# Substitutions in a minibinder against a 4-fold beta flower domain

The starting design was a helical minibinder of 86 residues, set against a bacterial 4-fold beta flower domain-containing protein. All structures and effects on binding described here were computed, and none was measured.

Target: MIIFLYDSHGKAIAYRRTADDRWLWDTHGHWLGWFPWGDNDAYSKDGKYLGTIIDNRLLKRISQPYRGYPGYPGYPGYAGYPGYGGYAGYYSVPSGYRDLTLGG

Starting design: NLSEKDLKKMRKDAKKEIKRIKKLIKKGATSDKNKLKAEPAWGPANFMKNQLEEMDSPEAQETKALVAELISTLERYEALAERLNQ

Backbone model:
């Protein structure tokens, strides 16, 4: 079952193909990043921290501590356009986090 | 911050990925479907490069060389894909 991730304003900004997908996709099906440790911390293709899943939101922690080498996550396979993700409503952003800027 | 165990795991992963991407190159596997088999390797490759940046030990240097070879191999794949698809 596709799992949509939203910004703090409830707009769908990314998705996972399943709840345990090691790969993160934008809402058009393009590869956006991956989860090196299989937890909630996502990294981009430049190997840098991208964001953290909190509830159903993808938010950027202002500071991310260094972690060891988690290994290689495998091969992502195929993904495509996931359909419409809907509106998730407003979410009060926790201290130390902000919304992502996915355009760079 | 990387342990000897982490460096060994990085080298094993990098060697495996180099072989995989070279196979895609050899077969000319540059369709959009096959690009999805190669493009995501940039994440882990760059992650390893970033983690090694400040390390100088002989084992770290060996690992850096393999990660550099992986990145070069990915660059070769992309050059092939650009040439064959356009």
């Amino acid at each position: 079952m596709i799992i949509f991730l939203y910004d703090s304003h409830g707009k769908a900004i990314a998705y996972r193909r399943t709840a345990d997908d090691r790969w993160l996709w934008d809402t058009h099906g393009h590869w956006l990043g991956w989860f090196p440790w299989g937890d909630n911390d996502a990294y981009s293709k430049d190997g840098k921290y991208l964001g953290t899943i909190i509830d159903n939101r993808l938010l950027k922690r202002i500071s991310q501590p260094y972690r060891g080498y988690p290994g290689y996550p495998g091969y992502p396979g195929y993904a495509g356009y996931p359909g419409y993700g809907g509106y998730a409503g407003y979410y009060s952003v926790p201290s130390g986090y902000r919304d992502l800027t996915l355009g760079g | 911050n990387l342990s000897e165990k982490d460096l060994k795991k990085m080298r094993k992963d990098a060697k495996k990925e180099i072989k995989r991407i070279k196979k895609l190159i050899k077969k000319g596997a540059t369709s959009d479907k096959n690009k999805l088999k190669a493009e995501p390797a940039w994440g882990p490759a760059n992650f390893m490069k970033n983690q090694l940046e400040e390390m100088d030990s002989p084992e770290a240097q060996e690992t850096k060389a393999l990660v550099a070879e992986l990145i070069s191999t990915l660059e070769r794949y992309e050059a092939l894909a650009e040439r064959l698809n356009q």

The binder's first helix lay along a target loop rich in tyrosine, glycine and proline, meeting Y69 and Y72. Its second helix covered the target's W23, W31, W34, W37 and Y43 and hydrogen-bonded to the backbone of target residues K45 to G47. Each trial altered the working design, the best one found up to that point.

## Trial 1: E17L/K37Q

Binder E17, in helix 1, had hydrogen-bonded to target Y72, while K37, in helix 2, lay against target Y75 and bonded to it through the backbone. The variant came out far behind in the prediction. No reliable binding pose emerged, so neither substitution could be singled out.

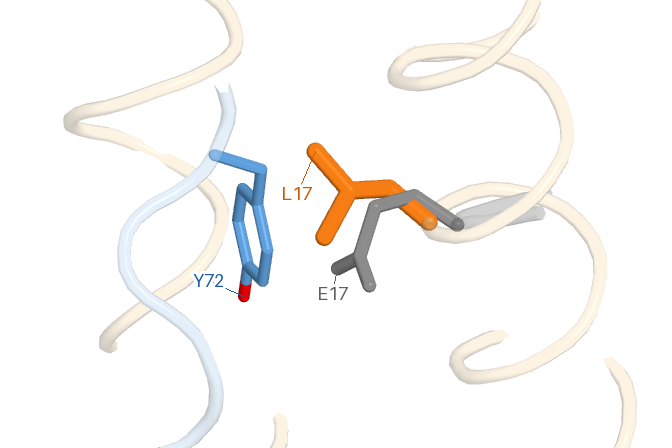
E17L near target Y72, with the variant overlaid on the earlier pose; in close-ups, old side chains are gray, new ones orange and target residues blue. Throughout, dashed lines are the polar contacts of just the one model drawn; only those that persist from model to model count as bonds in the text.

## Trial 2: P44M/Q51H

In binder helix 2, P44 had rested on target W34, Y72 and P73, and Q51 had hydrogen-bonded to target Y66 and the G68 backbone. The calculation strongly disfavored the pair. The binder could not be placed with confidence, leaving the cause open.

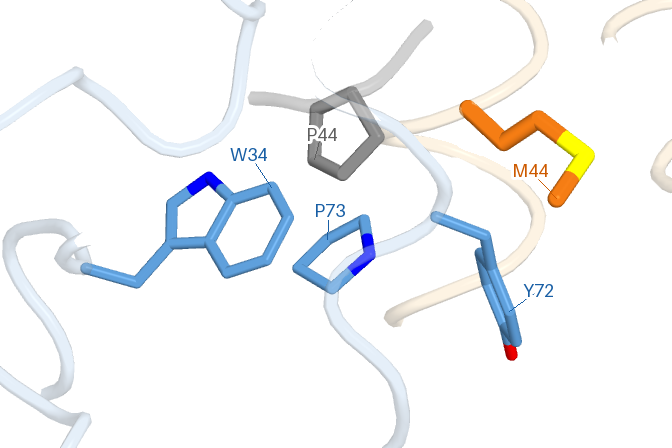
P44M with target W34, Y72 and P73.

## Trial 3: M10F/F47L

Binder M10 had touched target Y69 from helix 1, and F47, in helix 2, had nestled among target W34, W37, Y43, Y69 and P70. This was a much poorer predicted binder. F10 still met Y69, but L47 reached only target G47 and P70, and neighboring contacts rearranged. Either substitution, or their combination, may have unsettled the fit in this design.

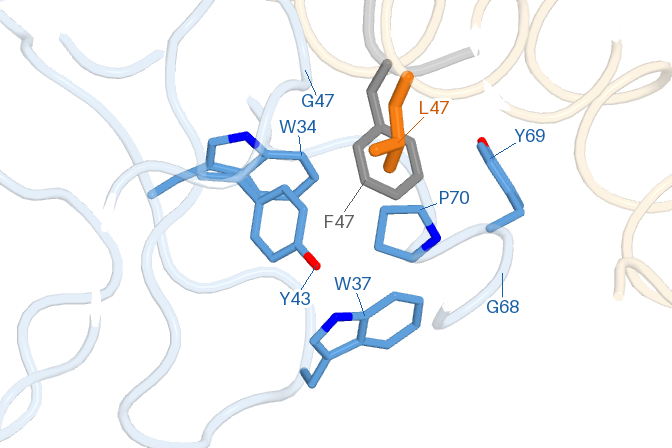
F47L with target W34, W37, Y43, G47, Y69 and P70.

## Trial 4: K9Q/Q51D

Binder K9, in helix 1, had lain against target Y69 and G71, while Q51 linked target Y66 and G68. The predicted effect was negative. Q9 lost G71, and D51 kept its bond to Y66 but lost the G68 backbone. The pose shifted, breaking helix 2 contacts with target W23, W31 and Y78. Aspartate is shorter than glutamine and lacks its amide hydrogen-bond donor, which may have contributed.

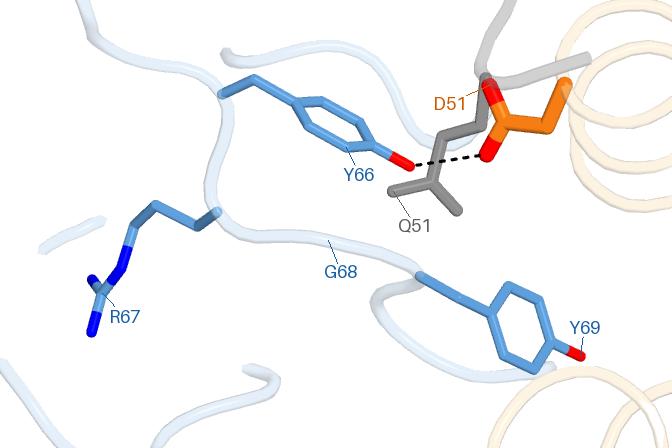
Q51D with target Y66, R67, G68 and Y69.

## Trial 5: L24K/A79K

Neither binder L24, in helix 1, nor A79, in helix 3, had been in steady contact with the target. The variant ranked far worse and yielded no dependable pose. Interface contacts do not explain this; charged side chains may have disturbed the binder's own helix packing.

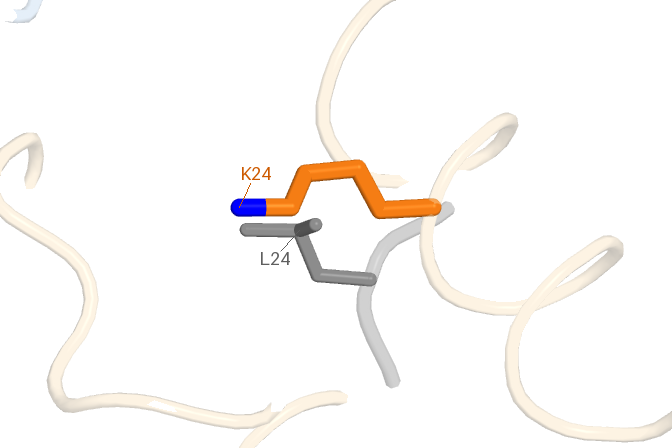
L24K, with no target residue near enough to be drawn.

## Trial 6: P40I/P44I

Both prolines lay in binder helix 2, P40 against target W23, W31 and P76, and P44 against target W34, Y72 and P73. The pair came out ahead in the prediction and entered the working design.

I40 kept the proline's partners and added target Y75, whereas I44 retained only Y72. Binder L36 also gained target W31, and F47 gained target G47. Isoleucine offers branched hydrophobic surface to aromatic rings and restores the backbone NH that proline lacks. Better packing or a more regular helix could therefore explain the gain, though the two substitutions were not separated.

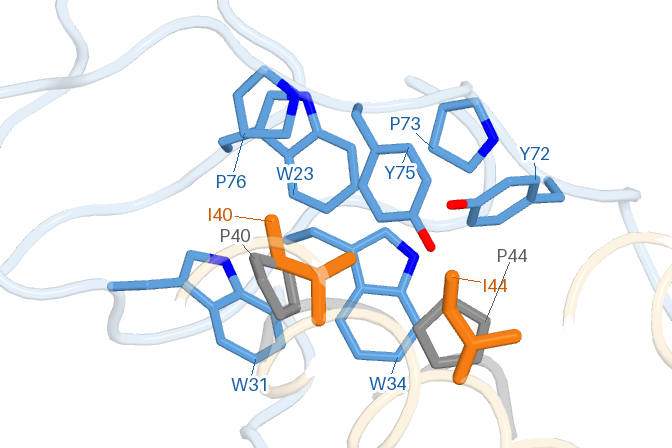
P40I and P44I with target W23, W31, W34, Y72, Y75 and P76.

## Trial 7: G43Y/Q51F

In helix 2 of the new working design, G43 only grazed target W31, W34, K45 and G47, and Q51 only brushed target W37, Y66 and G68. The predicted effect was strongly negative, with no trustworthy pose. A tyrosine in place of glycine may have crowded the closely approaching target, although F51 could also have been responsible.

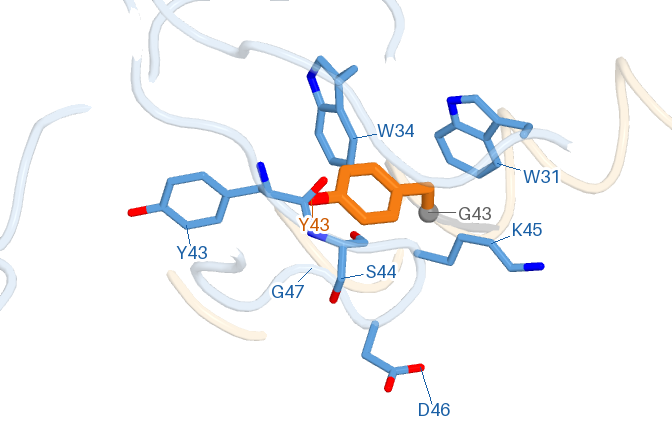
G43Y overlaid on the earlier pose, near target W31, W34, K45 and G47.

## Trial 8: E17D/F47Y

Binder E17 now hydrogen-bonded to target Y72 and Y75, and F47 occupied the pocket lined by target W34, P36, W37 and Y43. The variant ranked far worse. The shorter D17 held Y72 but lost Y75. Y47 left the pocket lining, keeping only target G47, Y69 and P70, which suggests that its added hydroxyl fitted poorly in this largely nonpolar space.

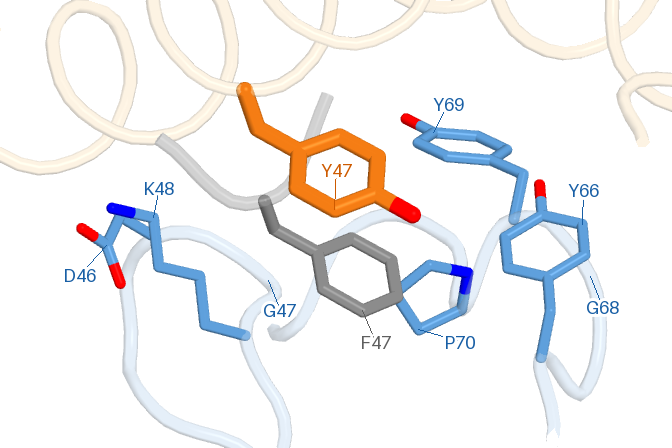
F47Y with target G47, Y69 and P70.

## Trial 9: D13I/K37R

Binder D13, in helix 1, had hydrogen-bonded to target Y69, and K37 had leaned on target Y75. The calculation put this variant far behind and found no convincing pose. Isoleucine cannot make the side-chain bond to Y69, a plausible cost that could not be separated from the effect of R37.

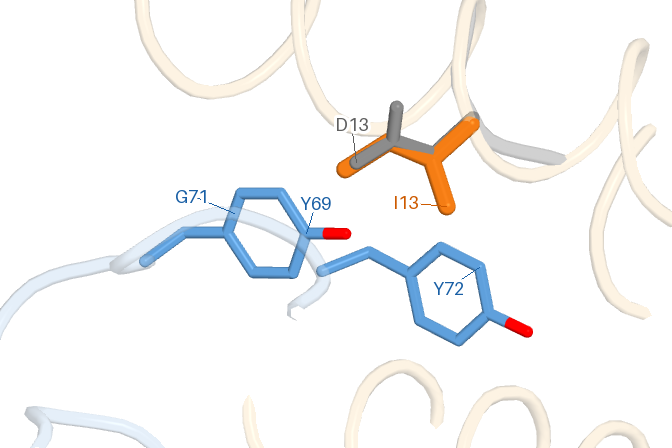
D13I overlaid on the earlier pose, near target Y69, G71 and Y72.

## Trial 10: M10A/E17W

Along binder helix 1, M10 had covered target Y69, and E17 had engaged target Y72 and Y75. The result was a far poorer predicted binder whose placement was uncertain. Alanine may have left Y69 underpacked, or tryptophan may have been too bulky beside the other tyrosines.

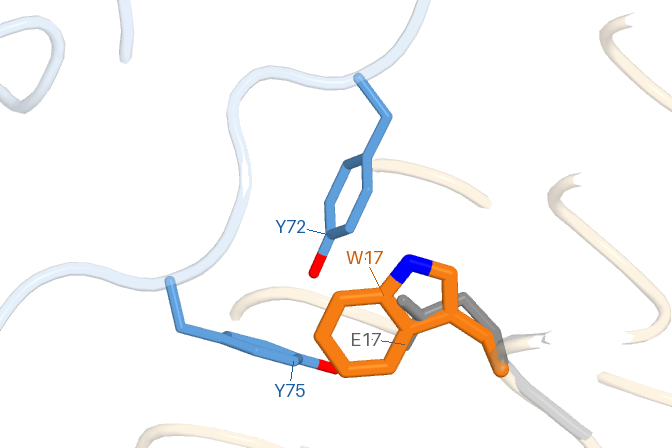
E17W overlaid on the earlier pose, near target Y72 and Y75.

## Trial 11: E17D/N50Y

Binder E17 had bonded to target Y72 and Y75, and N50, in helix 2, to the backbone of target D46 and G47. The pair was heavily disfavored by the calculation, and no secure pose resulted. Tyrosine probably could not reproduce the close backbone bonds of asparagine, but D17 had also appeared in an earlier setback.

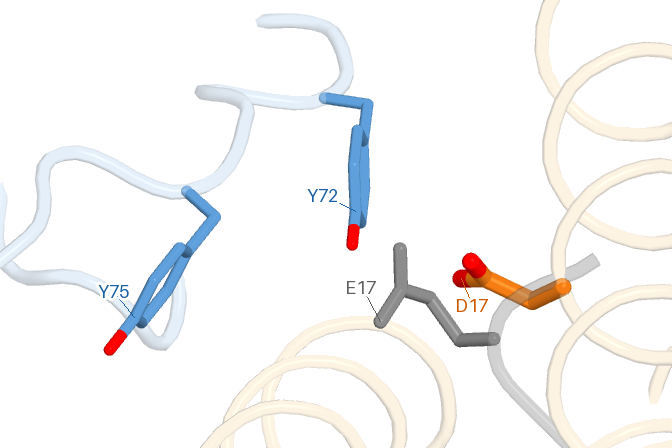
E17D with target Y72 and Y75.

## Trial 12: R20K/E39D

Binder R20, in helix 1, had rested on target Y75, while E39, in helix 2, touched target W31 and formed a salt bridge with target K45. The variant came out behind in the prediction. K20 merely grazed target Y72, and D39 kept W31 but lost the salt bridge. Both substitutions preserved charge, so reach and shape probably mattered.

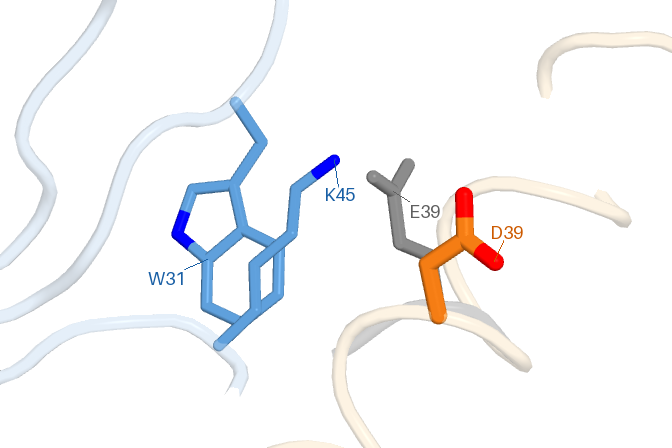
E39D with target W31 and K45.

## Trial 13: N46P/N50L

In binder helix 2, N46 had hydrogen-bonded to the backbone of target K45, and N50 to that of target D46 and G47. The variant ranked much worse and lacked a credible pose. Neither new side chain can form hydrogen bonds, so the hold on this loop was probably lost; proline may also have distorted the helix.

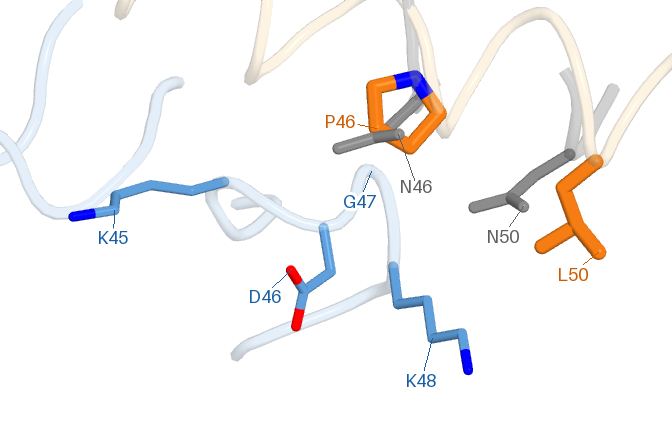
N46P and N50L overlaid on the earlier pose, near target K45, D46, G47 and K48.

## Trial 14: R20L/E39N

Binder R20 had contacted target Y75, and E39 had met target W31 and K45. The predicted effect was negative. L20 preserved the Y75 contact and N39 still touched W31, but the salt bridge disappeared. That loss, shared with trial 12, pointed to a role for glutamate, although position 20 changed both times.

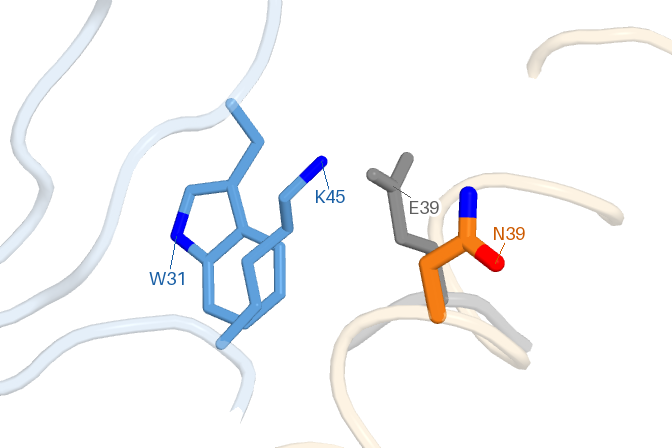
E39N with target W31 and K45.

## Trial 15: L2F/Q51K

Binder L2, in the N-terminal loop, had lain on target G68 and Y69, with Q51 only lightly touching target W37, Y66 and G68. The calculation strongly disfavored the variant. F2 and K51 both settled against Y66, and binder E17 lost its bond to target Y72. Their convergence on one ring may have pulled helix 1 out of register.

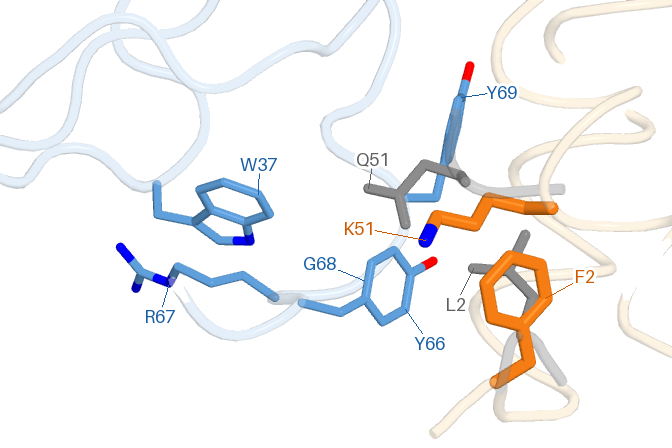
L2F and Q51K with target W37, Y66, G68 and Y69.

## Trial 16: E17L/F47L

Binder E17 had hydrogen-bonded to target Y72 and Y75, and F47 had filled the pocket beside target W34 and Y43. This variant was a better predicted binder and became the working design.

L17 packed against Y72, which accepted a hydrogen bond or donated one in a pairing with binder R20. L47 gave up target W37 and Y69 but kept W34, P36, Y43, G47 and P70, so nonpolar packing apparently sufficed at both positions. Each substitution had been part of a large setback before, in trial 1 or 3. Their different partners there, or the isoleucines added since, may account for the reversal.

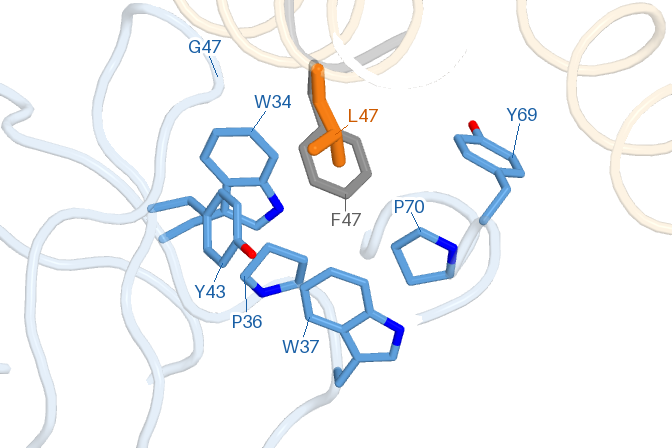
F47L with target W34, P36, W37, Y43, G47, Y69 and P70.

## The final design and the target's preferences

The best design overall carried E17L/P40I/P44I/F47L. It ranked far better than the start in the prediction, with a confidently modeled interface.

Final design: NLSEKDLKKMRKDAKKLIKRIKKLIKKGATSDKNKLKAEIAWGIANLMKNQLEEMDSPEAQETKALVAELISTLERYEALAERLNQ

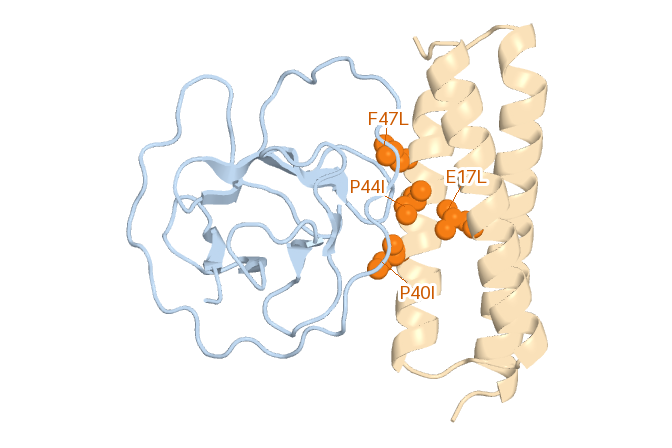
The final complex, with the target pale blue, the binder pale orange and side chains that differ from the start as orange spheres.

The predictions favor medium-sized aliphatic side chains against this aromatic surface: isoleucine at binder position 40 over target W23, W31, Y75 and P76, leucine at 17 and isoleucine at 44 against target Y72, and leucine at 47 beside target W34 and Y43. Binder L2, K9 and M10 cover target Y69, while R20 and K37 rest on target Y75.

They also favor keeping the binder's polar anchors: D13 for target Y69, a full-length glutamate at 39 for target K45, asparagines at 46 and 50 for the backbone of target K45 to G47, and Q51 for that of target G68. Changes to avoid include aromatic bulk at binder positions 17, 43 and 50, aspartate at 17, tyrosine at 47, and lysines at 24 and 79. Because every substitution was tested with a partner, these preferences remain inferences from pairs.